A minibinder against a Beggiatoa thioesterase

Target, the Beggiatoa thioesterase: MNLYFRRLLVLLKTWRGESLTPLDESVLQFHVLPTDISWRSHMLNSRYMNVMELGYTDLASRMGLHTLIRRQRWQFKIVAVNLQYFHPLKFLQRYELSTRLLCWDNQCLYLEQCFRQNRKTVALGRVKVIIRGRRDSIAPGYLLELLGYDPASPIFPTTIQQWLKTT

Starting binder, 86 residues: DVDDLIERLRELVASNERTPEQAGRMADLAVEILDRSPDIEEIRMGPLVARFDPDGRLIVTVKFPGPDPKTVGFVYPNGRPERRLQ

Predicted complex (target, then binder):
Amino acid sequence: MNLYFRRLLVLLKTWRGESLTPLDESVLQFHVLPTDISWRSHMLNSRYMNVMELGYTDLASRMGLHTLIRRQRWQFKIVAVNLQYFHPLKFLQRYELSTRLLCWDNQCLYLEQCFRQNRKTVALGRVKVIIRGRRDSIAPGYLLELLGYDPASPIFPTTIQQWLKTT
Amino acid sequence: DVDDLIERLRELVASNERTPEQAGRMADLAVEILDRSPDIEEIRMGPLVARFDPDGRLIVTVKFPGPDPKTVGFVYPNGRPERRLQ
Repeated sequence: MNLYFRRLLVLLKTWRGESLTPLDESVLQFHVLPTDISWRSHMLNSRYMNVMELGYTDLASRMGLHTLIRRQRWQFKIVAVNLQYFHPLKFLQRYELSTRLLCWDNQCLYLEQCFRQNRKTVALGRVKVIIRGRRDSIAPGYLLELLGYDPASPIFPTTIQQWLKTT
Repeated sequence: DVDDLIERLRELVASNERTPEQAGRMADLAVEILDRSPDIEEIRMGPLVARFDPDGRLIVTVKFPGPDPKTVGFVYPNGRPERRLQ
């Protein structure tokens, strides 16, 4: 219930929000709700995952990617998610989720999602994404050209390189 | 009961539904198994890998079905023979 309401609020904000370039950061703010908490008083991993979806949806919508995908009848497909936890989030704590496009190769986009409380990183997420056509994935460089941006990827951070070697 | 947790994780992994919520539920179960079984250092089960890094921080990776036709769908016991994860 609360996640559905959160989704609606984010969609409305995204609809009225400013456009973002591909390398700009989406920032959303939340509170840990009673429905987010396990019996152990910590935020559930499933809730982190749901909040991450709100974040990358906001980024994709505001950078124009969502509109392009809908017009072309392509699909935004999550290939893998990696989440590293530093500190637990507890009841009623405020936190911020930032989402940005870090880099891409010939097949995948790689996003970084950072959960922050009081400007301190409490969890770090990495999301591997493809844009799926009927039979093929759509090259990220081509997607960026269609959006009017430089198709050349920034250098892959070491953490992304390490994650990809272990998957 | 650890065996019950392992069976619940197996059932969840066997599901073809891969939403962020389902990925998080896999992570929650894996964490509880690791907490109750200190002799297990890593869980690899279908799309899920849960382990601790050298600093003791939990790292969870969940893979979603992709365009690659190869299947890596079998439950994989962490540090133990498959018998414990049948």

The site centers on the edge of a target strand. The binder's third strand and following loop pair backbone to backbone with target residues from Val79 to Tyr85, while its second helix lies against target Arg40, Leu44 and Asn45. All structures and outcomes here are computed predictions, not measurements from an assay. Each mutant is made from the running best, and its substitutions carry forward only where stated.

1. According to the prediction, Thr61Asp makes the binder better at holding the target. On the pairing strand, threonine hydrogen-bonds to target Asn82; aspartate keeps that bond and also reaches target Trp163. A carboxylate is a good acceptor for the indole NH, which may explain the gain, though new packing also appears at binder Val60, Phe74 and Tyr76. This mutant becomes the running best.

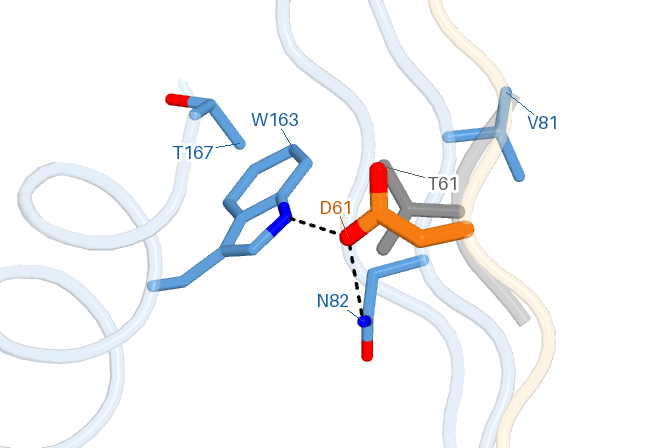
Thr61Asp, with the old side chain gray, the new one orange, and target Val81, Asn82, Trp163 and Thr167 blue. Dashes in these pictures mark polar contacts in a single prediction; only those that persist from model to model count as bonds in the text.

2. Judged against the running best, the predicted hold of Arg25Met/Val60His/Lys63His is far looser. No reliable binding arrangement emerges. Previously, binder Arg25 grazed target Ser46, Lys63 rested on target Thr167, and Val60 lay against target Tyr85. A polar imidazole at position 60 may fit poorly, but the substitutions cannot be separated.

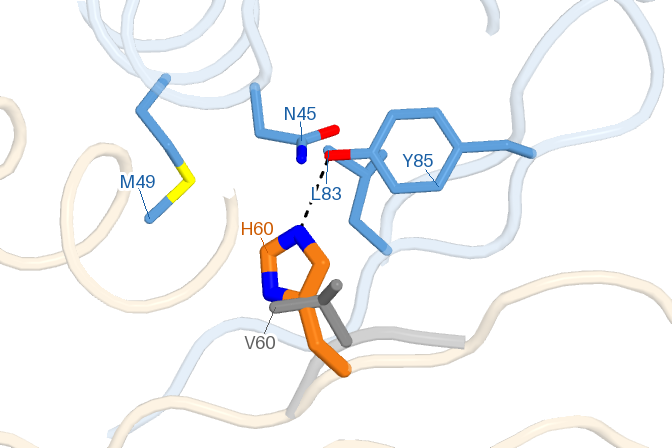
Val60His with target Asn45, Met49, Leu83 and Tyr85.

3. With Asp61Asn, predicted binding is essentially unaffected. The amide keeps the hydrogen bonds to target Asn82 and Trp163, suggesting that these matter more than the negative charge. Asp61 stays.

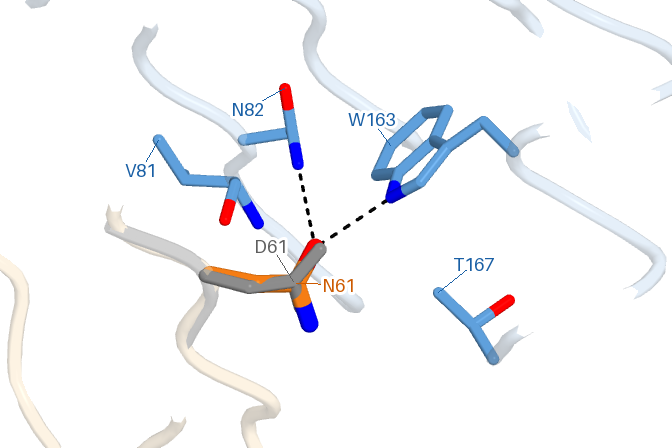
Asp61Asn with target Val81, Asn82, Trp163 and Thr167.

4. The thing to know about Ala27Leu is that it leaves the modelled interaction much as it was. This helix position rests on target Asn45 with either side chain, so the extra bulk apparently finds nothing more to grip.

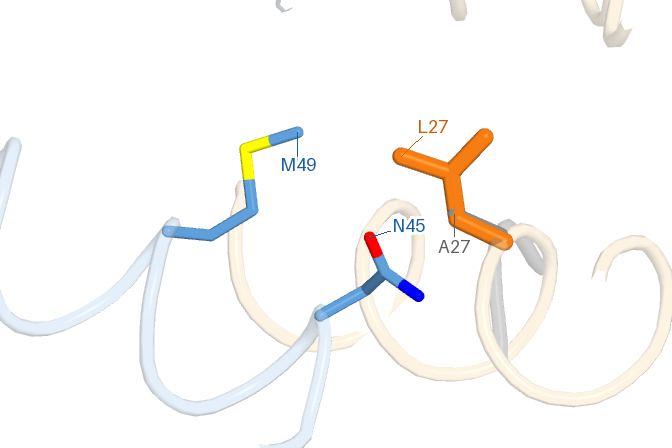
Ala27Leu beside target Asn45 and Met49.

5. In the Asp61Ile mutant, the predicted interaction is weakened. Isoleucine touches target Asn82 but cannot hydrogen-bond to it or to target Trp163. Together with the tolerated asparagine, this argues for a polar side chain here.

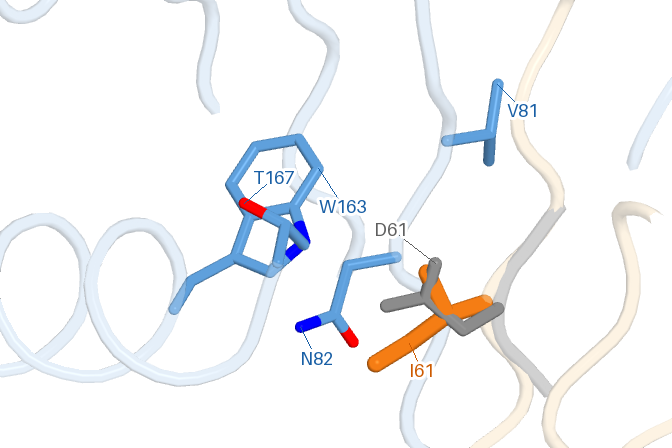
Asp61Ile with target Val81, Asn82, Trp163 and Thr167.

6. For predicted binding, Asp28Val is severely detrimental. The binder can no longer be placed with confidence. From the helix, its Asp28 had nestled against target Leu44 and hydrogen-bonded to both backbone and side chains of target Asn45 and Ser46. Aspartate suits the start of a helix, as here on the target, where backbone NH groups need partners. Valine probably removes an anchor.

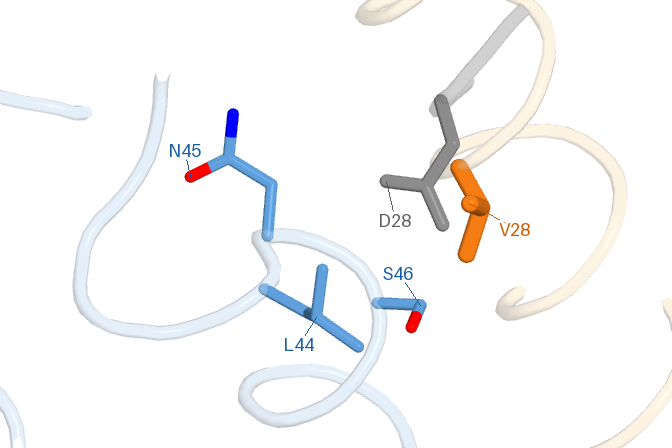
Asp28Val with target Leu44, Asn45 and Ser46.

7. Gly24Asn/Ala27His/Asp28Leu/Arg84Leu is predicted to make the binder worse at holding the target. On the helix, Asn24 and His27 both meet target Met49 and hydrogen-bond to target Asn50 and Tyr85, respectively; binder loop position 84 has no lasting contact. Leu28 still touches target Asn45 but forfeits aspartate's hydrogen bonds, a loss that plausibly outweighs the additions.

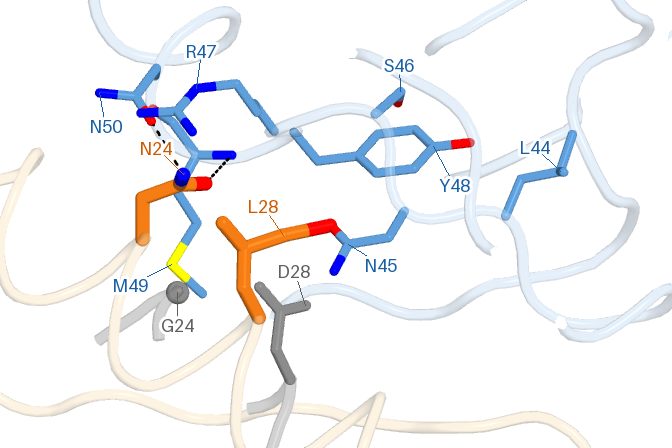
Asp28Leu and Gly24Asn with the target stretch from Leu44 to Asn50.

8. Against the running best, the Leu58Phe mutant's computed hold is neither firmer nor looser. Either strand residue pairs with the backbone of target Tyr85 and leans on that residue. Packing changes elsewhere, and binder Asp28 loses its bonds to target Ser46, hinting that this part of its network can be spared or compensated.

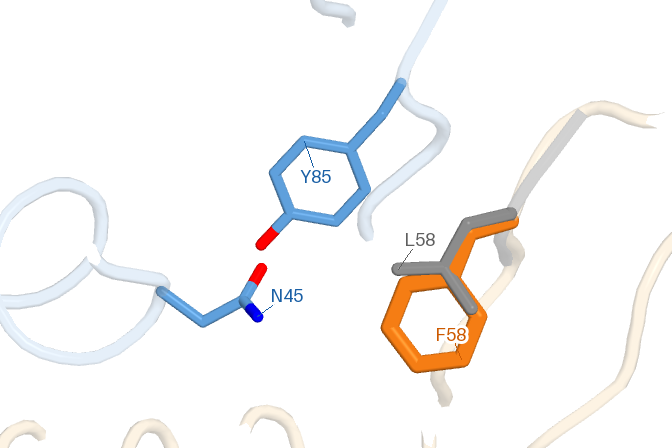
Leu58Phe beside target Asn45 and Tyr85.

9. As for Val62Leu, predicted binding is about unchanged. Leucine preserves the strand's backbone pairing with target Val81 and extends to target Met49, but that added hydrophobic contact brings no evident benefit.

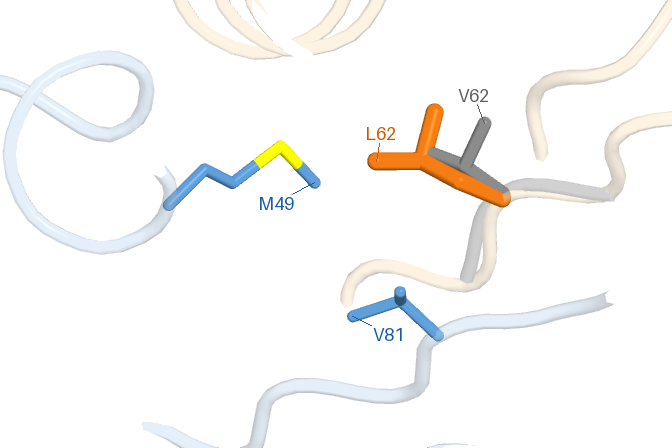
Val62Leu with target Met49 and Val81.

10. The point about Gly24Leu/Val62Phe/Glu82Ser/Arg84Tyr is that it weakens the predicted interaction. Binder Leu24 and Phe62 both reach target Met49, while binder loop positions 82 and 84 remain without stable partners. The binder shifts, and the target's Asn45 loses its packing with binder Ala27 and Asp28 and its side-chain bond to the latter. The added bulk may push the helix off its seat.

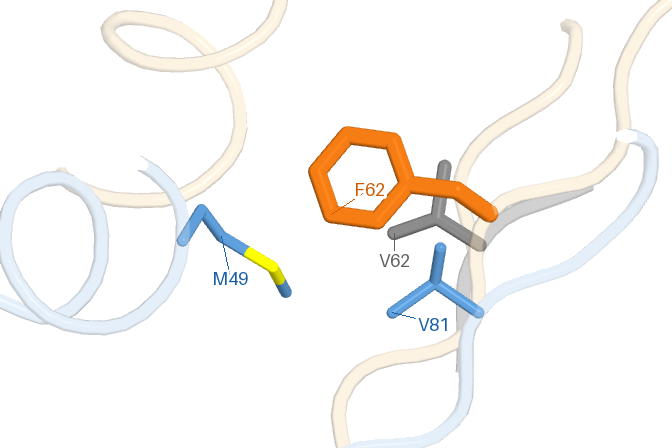
Val62Phe with target Met49 and Val81.

11. In Val31Ala/Leu58Ile/Val60Leu/Lys70Arg, the modelled interaction is weakened. Binder Ala31, like valine, only brushes target Asn45. Leu60 gains contact with that asparagine, and loop residue Arg70 forms a salt bridge to target Asp136. However, binder Ile58 loses both backbone pairing and packing with target Tyr85. Fraying at this end of the strand is a plausible cause, though it is not isolated.

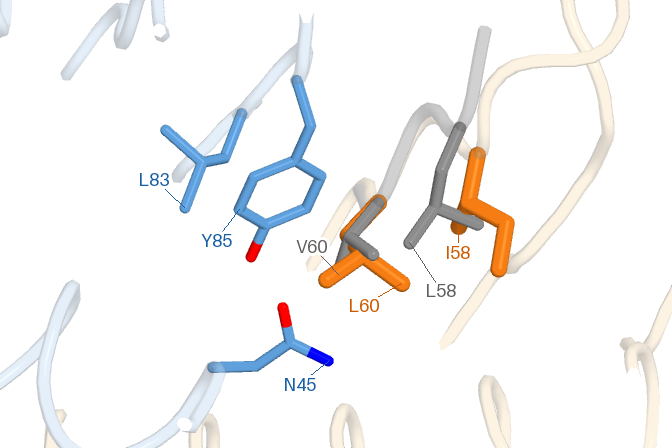
Val60Leu and Leu58Ile with target Asn45, Leu83 and Tyr85.

12. For computed binding, Ala27Thr/Pro69His/Tyr76Val is roughly neutral. Binder Thr27 still rests on target Asn45, but loop residue His69 gives up proline's packing against target Ile130 and Ser137. On the fourth strand, Val76 loses tyrosine's contacts with target Asn106, Gly141 and Glu145. The binder shifts without clear cost, suggesting that these contacts are peripheral.

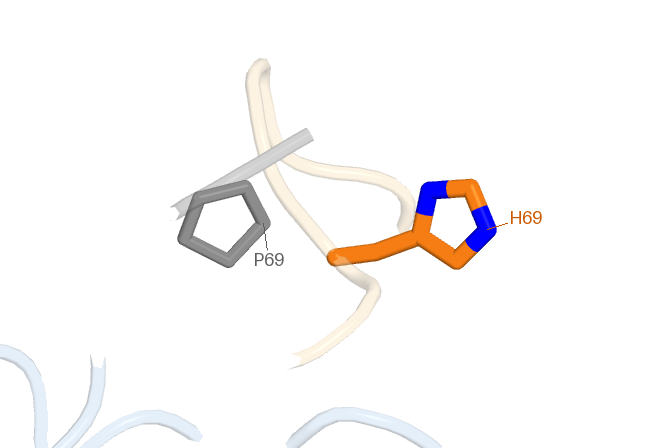
Pro69His, with the old binder laid onto the new pose and no target residue near enough to draw.

13. According to the prediction, Met26Ala makes the binder better at holding the target. Neither side chain at this helix position makes lasting contact with the target, so the contacts do not explain the gain. Ala26 joins Asp61 in the running best.

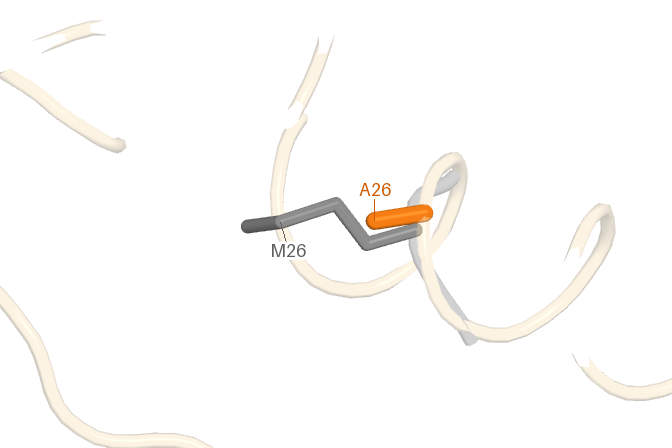
Met26Ala, with no target residue close enough to show.

14. Judged against that running best, Pro20Ile/Asp35Glu/Arg57Asn has a firmer predicted hold. On the helix, Ile20 settles against target Met49 and Glu53, where proline made only glancing contacts. The longer Glu35 keeps the salt bridge to target Arg40 and adds packing against it. Strand residue Asn57 touches target Phe86, as arginine did. Closer helix contact may help, but no substitution can be singled out. All three carry forward.

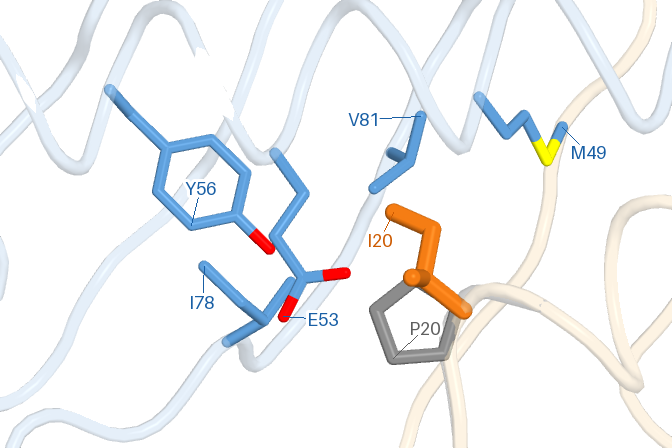
Pro20Ile with target Met49, Glu53, Tyr56, Ile78 and Val81.

15. With Asp28Pro, predicted binding suffers greatly. The hydrogen bonds to target Asn45 and Ser46 vanish, proline scarcely reaches the target, and the binder shifts, its Phe64 leaving target Ile78. Proline may also distort the helix, but the lost polar network is what it shares with valine and leucine here.

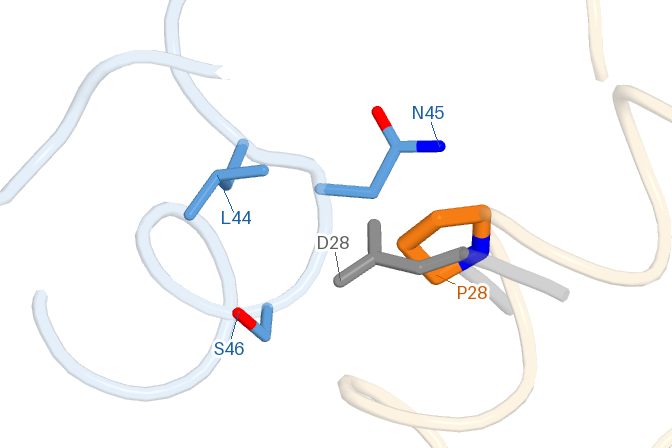
Asp28Pro with target Leu44, Asn45 and Ser46.

16. The thing to know about Val60Ile is that it leaves the predicted interaction about the same. Backbone pairing with target Leu83 and packing against target Tyr85 both persist, as is reasonable when one beta-branched hydrophobic residue replaces another on a strand. The running best is unchanged.

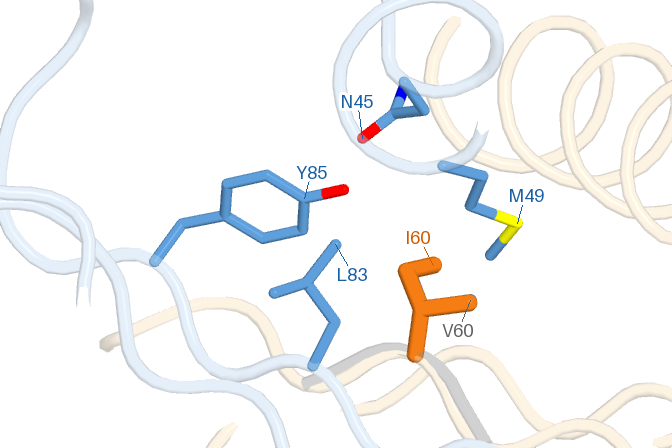
Val60Ile with target Asn45, Met49, Leu83 and Tyr85.

17. In the Pro65Gly mutant, the computed interaction is preserved. Proline has no stable target partner in this loop, and glycine merely skims target Val79. The position appears to tolerate added flexibility.

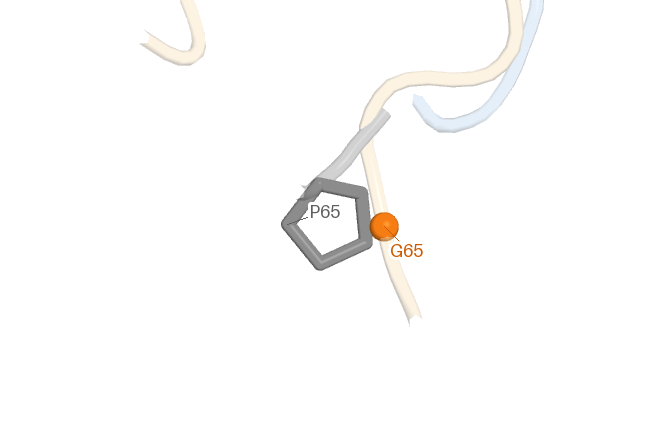
Pro65Gly, with no target residue near enough to draw.

18. For predicted binding, Ile20Pro/Val31Thr/Val60Ile/Lys63Arg is beneficial. Binder Thr31 hydrogen-bonds to target Asn45, which the similarly shaped valine only grazed, and the backbone of binder Ala27 now bonds to it too. The restored Pro20 gives up isoleucine's packing, Arg63 only brushes target Thr167, and Ile60 keeps its backbone pairing but loses packing with target Tyr85. The new polar contacts are the likeliest explanation, although Val31Thr is never tested alone. This becomes the running best.

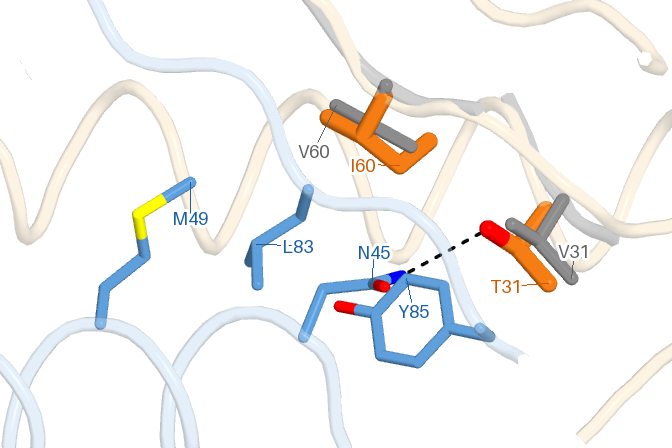
Val60Ile and Val31Thr with target Asn45, Met49, Leu83 and Tyr85.

The best design overall is mutant 18, predicted to bind far better than the start, with a confidently modelled interface. It carries Met26Ala/Val31Thr/Asp35Glu/Arg57Asn/Val60Ile/Thr61Asp/Lys63Arg.

Final binder: DVDDLIERLRELVASNERTPEQAGRAADLATEILERSPDIEEIRMGPLVARFDPDGNLIIDVRFPGPDPKTVGFVYPNGRPERRLQ

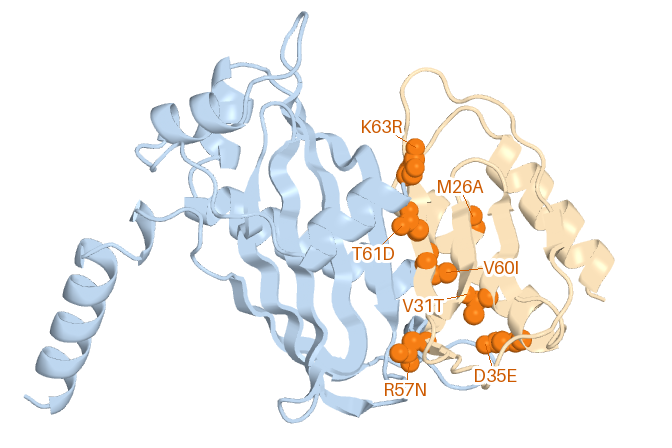
The final complex, with the target pale blue, the binder pale orange and side chains that differ from the start as orange spheres.

The predictions favor a binder that combines strand pairing with a polar anchor on its helix. Binder positions 58, 60, 62 and 64 pair with target Tyr85, Leu83, Val81 and Val79 and carry hydrophobic side chains: leucine or phenylalanine at 58, valine or isoleucine at 60, valine or leucine at 62, and phenylalanine, never varied, at 64. Position 61 does best with aspartate or asparagine, bridging target Asn82 and Trp163.

On the helix, the clearest preference is for Asp28, bonded to target Asn45 and Ser46. Binder Thr31 facing target Asn45 and binder Glu35 facing target Arg40 belong to favored combinations, while binder Ala26 helps for no visible reason. The predictions argue against nonpolar replacements at 28 or 61 and, less certainly, against histidine at 60, isoleucine at 58, and bulk at 24 and 62 together. Extra packing appears to be a poor trade for the central hydrogen bonds.